Interface mutations in an antibody Fv modelled against an archaeal ThiS family protein

The binder, an antibody Fv, covers a surface of an archaeal ThiS family protein made of a helix, the loop after it and neighboring strands. All structures and binding effects described here are inferred by computation, and none has been measured.

Target sequence: MVNVFIEKENKKANVNARTAMEAMQKLSINPETVLIVKNNELVLAEESLNEGDEIKFLSVISGG

Starting design: VH: QVQLVQSGAEVKKPGASVKVSCKASGYSFDYGAIHWVRQAPGQGLEWMGWITPYLGLTNYAQKVQGRVTMTADTSTSTAYMDLRSLRSDDTAVYYCARNDIILGLDVWGQGTTVTVSS VL: DIVMTQTPLSLSVTPGQPASISCKSSQSVKPSWPFNSLYWYLQKPGQPPQLLIYEVSNRFSGVPDRFSGSGSGTDFTLKISRVEAEDVGIYYCMQRDVETVTFGQGTKVEIK

Predicted starting complex, target first:
């Protein structure tokens, strides 16, 4: 399980996923629309995830 | 504008298989999950599972685990549900639906009637 | 795992009168992770289900304001303030989390 924060929707989720891409797929997040932050570090979609990791999906299209 | 269009009705004998298609248009198919939900005559809605089209991740309801395969073809924006070893209690209308992160299952296909009879 | 129980299973309503449908979950719909939430659908005769209410209380686009949703934890309610002929059909609550979806049994609403 990883702890996910989704900035655009201001939502949280717990996701069972082995990579950031798997987490995004389960949450229906388009990877082209977000930056991925794992434990305060920018990562790519293929980044491996471990139990208890904190993942943030930050919108690359800012409001205004 | 956003649509899910399903394949036509099917009549099958027990023990056969059926493959229902669900063609998406009007949105980015690759990154949104497609759910399959069926409804037997006079009965309620029964969730069967989902597929994530880009990676092909699936999760199946326990009742159909082992008999169902869900696939997706991102080049044609089409999801498929293949149900094997059909029984008479698989007679139902089969729906596909798009998952949206906020709205849930917001867009549904028109349904595909599958009749299993000897 | 999670069971969604709707009551009543059938309603016969005089046009213009209110209707109320209860949906109870066997486990709390977890408010601390709001991806998990509660939805209401209407299935009119011969049609696929259509979304009415998302995330407990928000009306979907085009849904009249006579429909309202409320609740938390395990107890949720859909209210129709003034039932019209076009509201006939079967109403379903649905719980969604990341891995699974569960529907209630449905509540048939008829005009008497």
């Amino acid at each position: 399980m990883v702890n996910v924060f989704i900035e655009k929707e201001n939502k949280k989720a717990n996701v069972n996923a082995r990579t950031a891409m798997e987490a995004m797929q389960k949450l229906s997040i388009n990877p082209e629309t977000v930056l991925i932050v794992k434990n305060n570090e920018l990562v790519l979609a293929e980044e491996s995830l471990n139990e208890g990791d904190e993942i943030k999906f930050l919108s690359v299209i800012s409001g205004g | 504008q956003v649509q899910l269009v399903q394949s036509g009705a099917e009549v099958k004998k027990p023990g056969a298989s059926v493959k229902v298609s669900c063609k998406a248009s009007g949105y980015s198919f690759d990154y949104g999950a497609i759910h399959w939900v069926r409804q037997a005559p006079g009965q309620g809605l029964e969730w069967m599972g989902w597929i994530t089209p880009y990676l092909g991740l699936t999760n199946y309801a326990q009742k159909v685990q082992g008999r169902v395969t869900m696939t997706a073809d991102t080049s044609t924006s089409t999801a498929y549900m293949d149900l094997r070893s059909l029984r008479s209690d698989d007679t139902a209308v089969y729906y596909c639906a798009r998952n949206d992160i906020i709205l849930g299952l917001d867009v549904w296909g028109q349904g595909t009637t599958v009749t299993v009879s000897s | 795992d999670i069971v969604m129980t709707q009551t009543p299973l059938s309603l016969s309503v005089t046009p213009g009168q209110p209707a109320s449908i209860s949906c109870k979950s066997s486990q709390s719909v977890k408010p601390s992770w709001p991806f998990n939430s509660l939805y209401w659908y209407l299935q009119k005769p011969g049609q696929p289900p259509q979304l009415l209410i998302y995330e407990v209380s928000n009306r979907f686009s085009g849904v009249p304001d006579r429909f309202s949703g409320s609740g938390s934890g395990t107890d949720f309610t859909l209210k129709i303030s003034r039932v019209e002929a076009e509201d006939v059909g079967i109403y379903y609550c649905m719980q969604r989390d990341v891995e699974t979806v569960t529907f209630g049994q449905g509540t048939k609403v008829e005009i008497k």

Numbering is sequential along each chain. Binder residues are marked VH or VL, and unmarked residues belong to the target. Initially, VH Trp50, Thr52, Tyr54, Leu55 and Leu57 cover the helix between Met21 and Lys26, while VH Ala33 and Asn99 hydrogen-bond to Ser28 in the loop. VL Trp33 and Pro34 lie against a strand, and salt bridges join VL Glu55 to Lys11 and VL Glu99 to Lys26. Each variant is made from the baseline, the best design so far, and its mutations are kept only if it ranks higher.

Mutating VH threonine 52 to histidine and VH leucine 55 to arginine is predicted to weaken binding greatly. Both original residues rest on Gln25, and the leucine also covers Met21 and Glu22. The variant cannot be placed reliably, so crowding by the larger side chains is only a possibility.

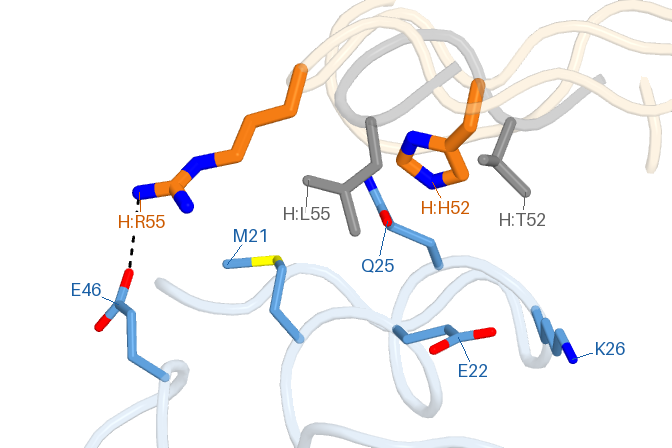
VH leucine 55 to arginine and threonine 52 to histidine near Met21, Glu22 and Gln25, with old side chains gray, new ones orange and target residues blue. Here and below, any dashes link polar atoms that lie close in one sampled model; only those that persist from model to model count as bonds in the text.

VH glycine 32 to tyrosine with VH aspartate 100 to threonine is strongly favored by the calculation, and becomes the baseline. The tyrosine packs against Ser28, which glycine only grazed, and the threonine brushes the same serine where aspartate had no stable contact. Added packing or removal of a charge could account for the gain.

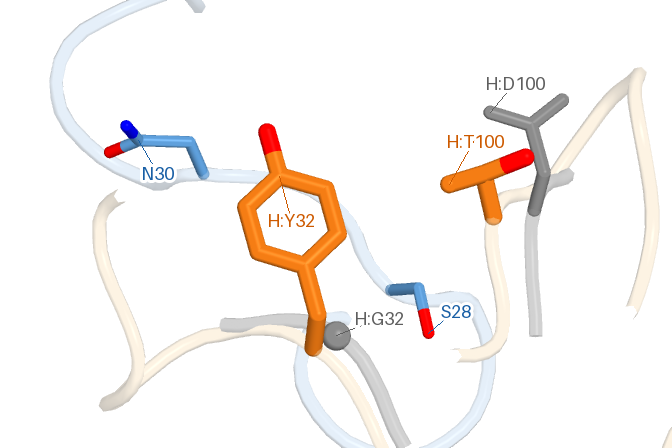
VH glycine 32 to tyrosine and aspartate 100 to threonine beside Ser28 and Asn30.

With VH proline 53 to leucine and VH isoleucine 102 to histidine, predicted binding is much weaker. The proline scarcely met Gln25 and may chiefly shape its own loop, whereas the isoleucine lay against Glu9 and Lys11. No dependable pose shows what replaces these contacts.

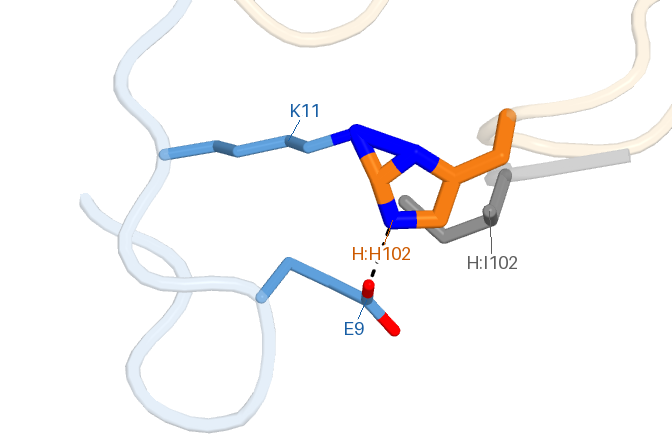
VH isoleucine 102 to histidine beside Glu9 and Lys11.

VH threonine 52 to glutamine with VL glutamate 99 to glutamine is strongly disfavored by the calculation. The threonine hydrogen-bonded to Gln25, and the glutamate paired with Lys26. Neutral glutamine cannot form that salt bridge, although the variant's placement is too uncertain to assign new contacts.

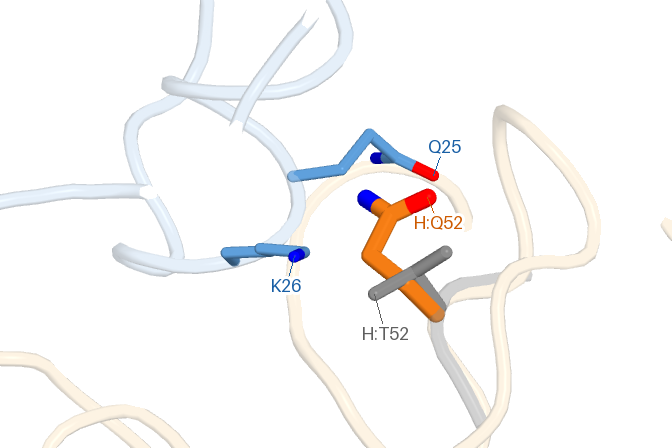
VH threonine 52 to glutamine near Gln25 and Lys26, with the variant overlaid on the baseline pose.

Changing VH tyrosine 54 to glycine and VL valine 98 to leucine makes predicted binding far weaker. Glycine keeps the backbone hydrogen bond to Gln25 but has no side chain to cover Met21. The leucine keeps Leu27 and adds Val15, yet VH Ala33 loses its backbone bond to Ser28 and the Lys26 salt bridge breaks.

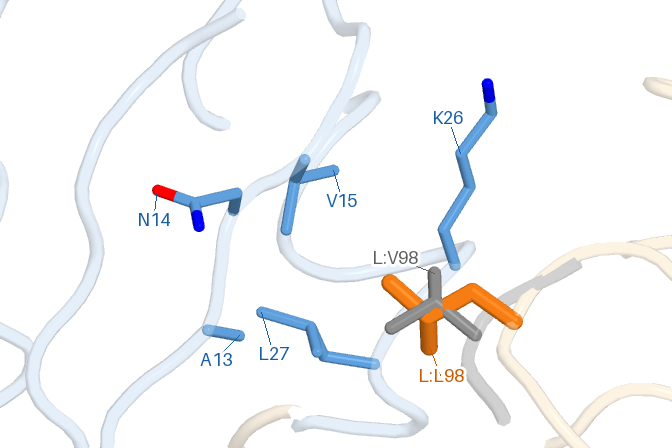
VL valine 98 to leucine among Val15, Lys26 and Leu27.

VH threonine 100 to serine with VL valine 98 to tryptophan is predicted to weaken binding sharply. The serine loses the light touch on Ser28, and the tryptophan, perhaps too large for valine's place on Leu27, meets Met1, Asn14 and Asn16. VH Ile101 gains Leu27, but VH Ala33 loses its Ser28 bond and VH Leu57 leaves Lys26.

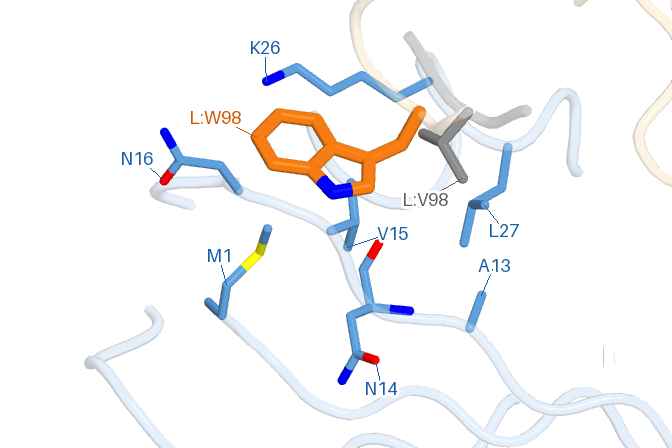
VL valine 98 to tryptophan with Met1, Asn14, Asn16 and Leu27.

For VH aspartate 30 to histidine with VH tyrosine 54 to glutamine, predicted binding is weaker. Both positions retain backbone bonds to Gln25, but VH Thr52 loses its hydrogen bond there. The Met21 contact again disappears with the tyrosine, suggesting that a ring suits this nonpolar side chain.

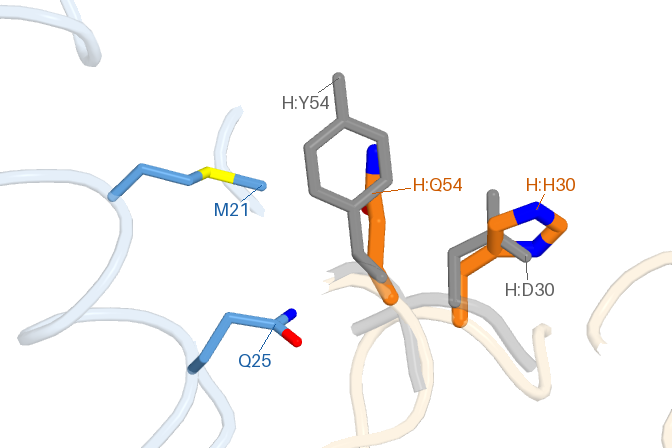
VH tyrosine 54 to glutamine and aspartate 30 to histidine near Met21 and Gln25.

VH isoleucine 101 to leucine with VL tryptophan 33 to tyrosine is predicted to strengthen binding, and both are carried forward. Packing at VH 101 moves from Glu9 to Ile6, plausibly a better hydrophobic match. The smaller VL ring keeps Lys12 and releases Asn14. Elsewhere, VL Val98 gains Val15 and VH Leu57 leaves Lys26.

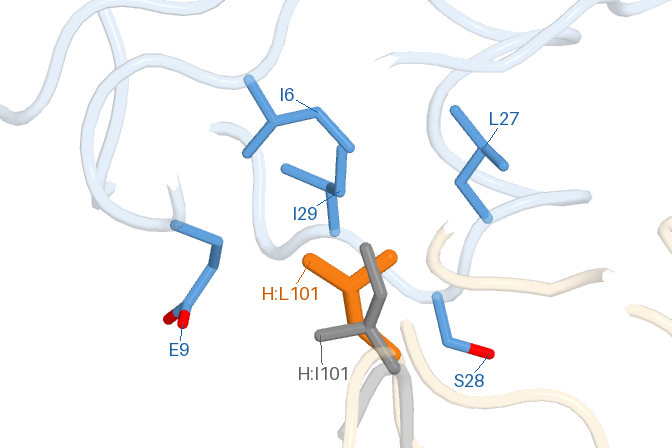
VH isoleucine 101 to leucine near Ile6 and Glu9.

VH tyrosine 31 to isoleucine with VH asparagine 99 to leucine is heavily disfavored by the calculation. The isoleucine keeps Asn30 but trades Pro31 for Ser28. Leucine, lacking an amide, bonds to Ser28 only through its backbone, and the VH Ala33 bond is lost, probably leaving the serine less well satisfied.

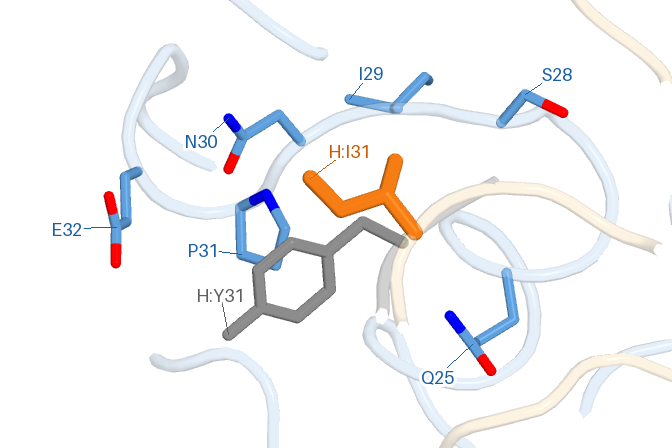
VH tyrosine 31 to isoleucine beside Ser28, Asn30 and Pro31.

With VH tyrosine 32 to asparagine and VL serine 32 to glycine, predicted binding is stronger, and this variant becomes the baseline. Where serine had no lasting contact, glycine forms a backbone-to-backbone hydrogen bond with Lys12, possibly because it allows more backbone conformations. The asparagine skims Ser28, as the tyrosine did, but leaves Asn30. VH Leu57 regains Lys26, while VH Asn99 loses its backbone bond to Ser28.

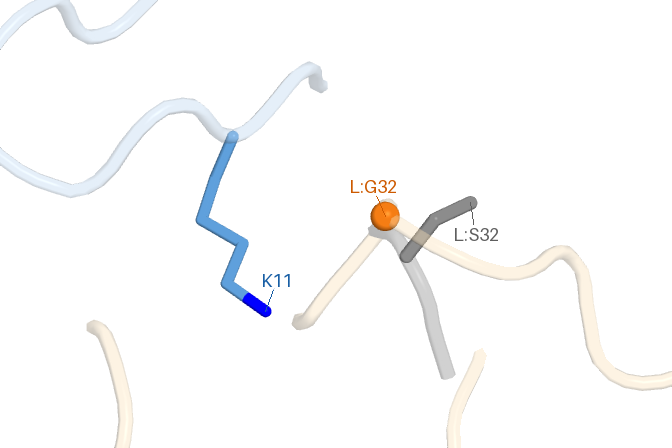
VL serine 32 to glycine near Lys11.

Mutating VH asparagine 99 to histidine and VH isoleucine 102 to tyrosine is predicted to weaken binding greatly. The histidine still hydrogen-bonds to Ser28, and the tyrosine keeps Glu9 while losing Lys11. These modest contact changes do not explain so large a drop.

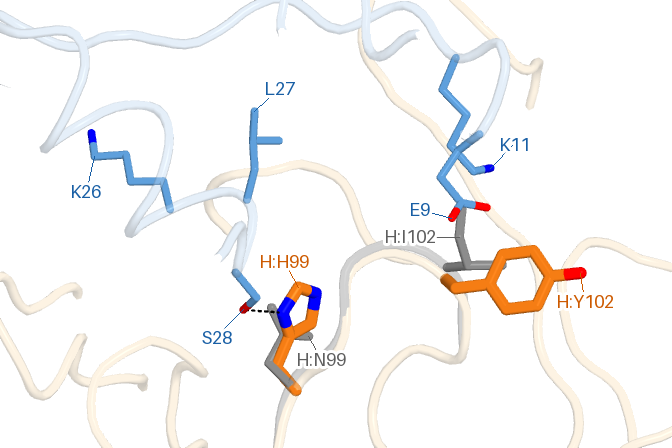
VH isoleucine 102 to tyrosine and asparagine 99 to histidine with Glu9, Lys11 and Ser28.

VH tyrosine 31 to threonine with VL glutamate 55 to tryptophan gives far weaker predicted binding. The Lys11 salt bridge is removed and the pose shifts, with the tryptophan on Leu42 and the threonine exchanging Asn30 for Met21. Hydrogen bonds from VH Ala33 and Thr52 vanish, as does VH Leu57 packing against Lys26.

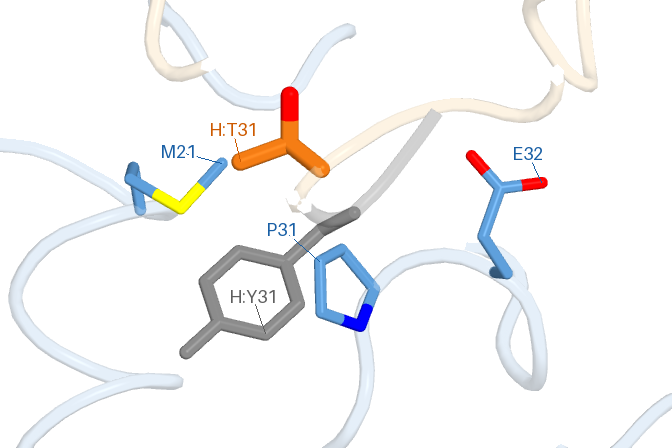
VH tyrosine 31 to threonine near Met21, Pro31 and Glu32, with the old binder overlaid on the new pose.

VH threonine 52 to valine with VL phenylalanine 35 to glutamine is strongly disfavored by the calculation. Valine still touches Gln25 but has no hydroxyl to bond with it. The glutamine leaves nonpolar Leu27 for Ala13 and a hydrogen bond to the Asn14 backbone. Backbone bonds from VH Asp30, Ala33 and Tyr54 are also lost.

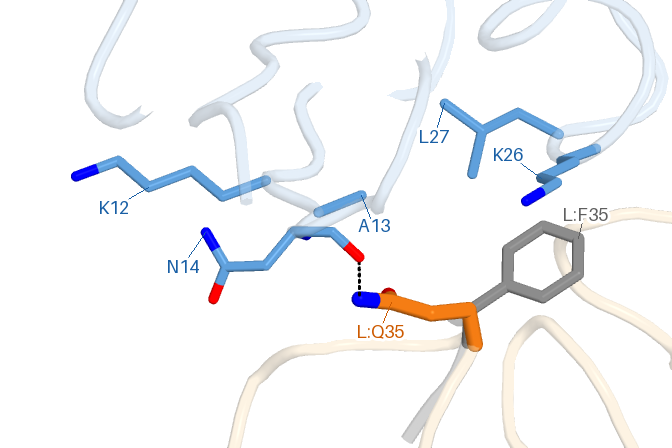
VL phenylalanine 35 to glutamine among Ala13, Asn14 and Leu27.

Changing VH asparagine 32 to tyrosine and VL lysine 30 to glycine is predicted to weaken binding. The tyrosine grazes Asn30 as well as Ser28, and VH Asn99 recovers its backbone bond. However, the lysine's faint Asn14 contact goes, and VL Gly32 loses its Lys12 bond, which may outweigh those gains.

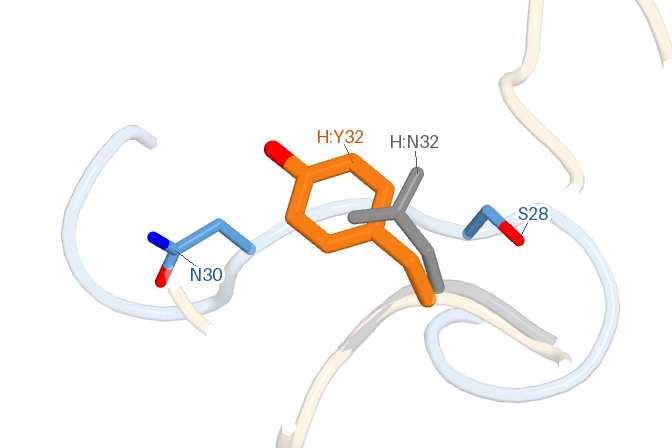
VH asparagine 32 to tyrosine beside Ser28 and Asn30.

With VH alanine 33 to leucine and VH threonine 100 to leucine, predicted binding is much weaker. VH Leu33 keeps its backbone bond and adds packing with Lys26 and Ser28, while VH Leu100 loses touch with the target. VH Thr52 loses its Gln25 bond and VH Leu57 leaves Lys26, so the added bulk may displace neighbors.

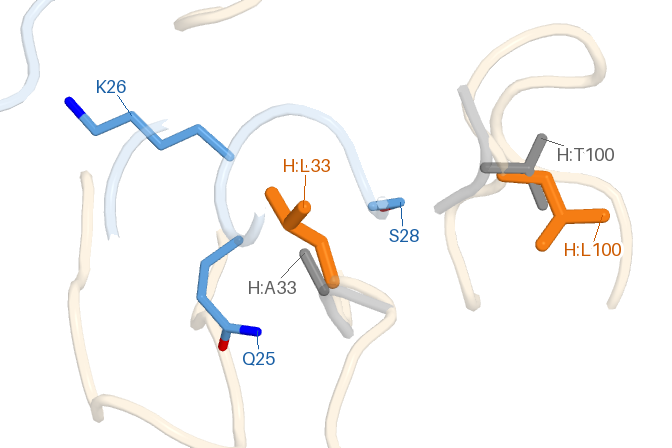
VH alanine 33 to leucine and threonine 100 to leucine near Gln25, Lys26 and Ser28.

VH leucine 101 to valine with VL glycine 32 to proline is disfavored by the calculation. The shorter valine meets Glu9 instead of Ile6. Proline, which restricts the backbone and has no amide hydrogen, merely brushes Lys12 where glycine formed a bond. Either change could be responsible.

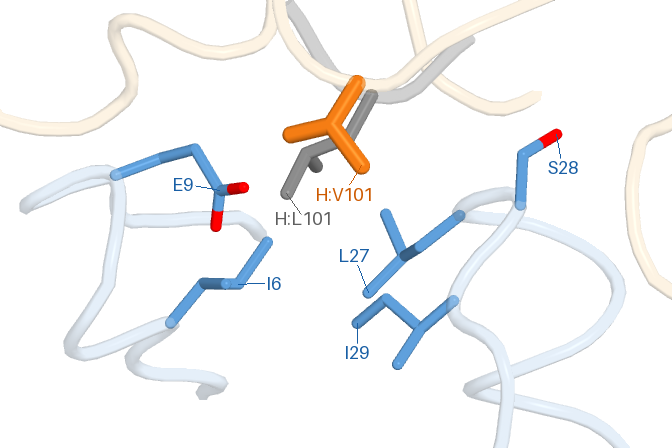
VH leucine 101 to valine near Ile6 and Glu9.

VH tyrosine 31 to histidine with VH threonine 100 to tyrosine is predicted to weaken binding severely. The histidine retains Asn30 and Pro31 and adds a hydrogen bond to Gln25. The new tyrosine makes no stable contact, however, and VH Ala33 loses its Ser28 bond, which may matter more.

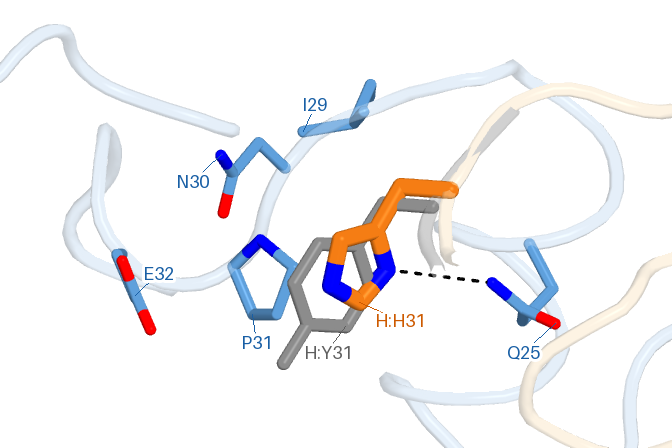
VH tyrosine 31 to histidine with Gln25, Asn30 and Pro31.

The best design combines VH glycine 32 to asparagine, aspartate 100 to threonine and isoleucine 101 to leucine with VL serine 32 to glycine and tryptophan 33 to tyrosine. Its predicted binding is far stronger than that of the starting design, and its interface is modelled with confidence.

Final design: VH: QVQLVQSGAEVKKPGASVKVSCKASGYSFDYNAIHWVRQAPGQGLEWMGWITPYLGLTNYAQKVQGRVTMTADTSTSTAYMDLRSLRSDDTAVYYCARNTLILGLDVWGQGTTVTVSS VL: DIVMTQTPLSLSVTPGQPASISCKSSQSVKPGYPFNSLYWYLQKPGQPPQLLIYEVSNRFSGVPDRFSGSGSGTDFTLKISRVEAEDVGIYYCMQRDVETVTFGQGTKVEIK

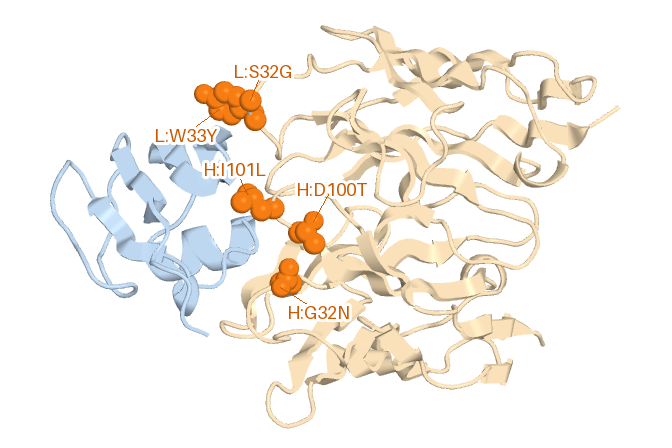
The final complex, with the target pale blue, the binder pale orange and side chains that differ from the start as orange spheres.

Because the mutations come in pairs, preferences at single positions remain inferences. On the helix, the predictions favor a small hydroxyl side chain at VH 52 for Gln25, an aromatic ring at VH 54 for Met21, and nonpolar cover from VH Trp50, Leu55 and Leu57. Just beyond it, they favor VL Phe35 against Leu27, VH Tyr31 against Asn30 and Pro31, and compact residues around Ser28, with hydrogen bonds from VH Asn99 and the VH Ala33 backbone.

Toward the strands, they favor leucine at VH 101 to reach Ile6, isoleucine at VH 102 across Glu9 and Lys11, glycine at VL 32 and a ring at VL 33 beside Lys12, and a small nonpolar residue at VL 98. Glutamates at VL 55 and 99 complement Lys11 and Lys26. The calculation disfavors variants that remove these charges, replace VH Tyr31, Thr52 or Tyr54, or add bulk at VH 33, VH 100 or VL 98, even when the new side chain makes contacts of its own.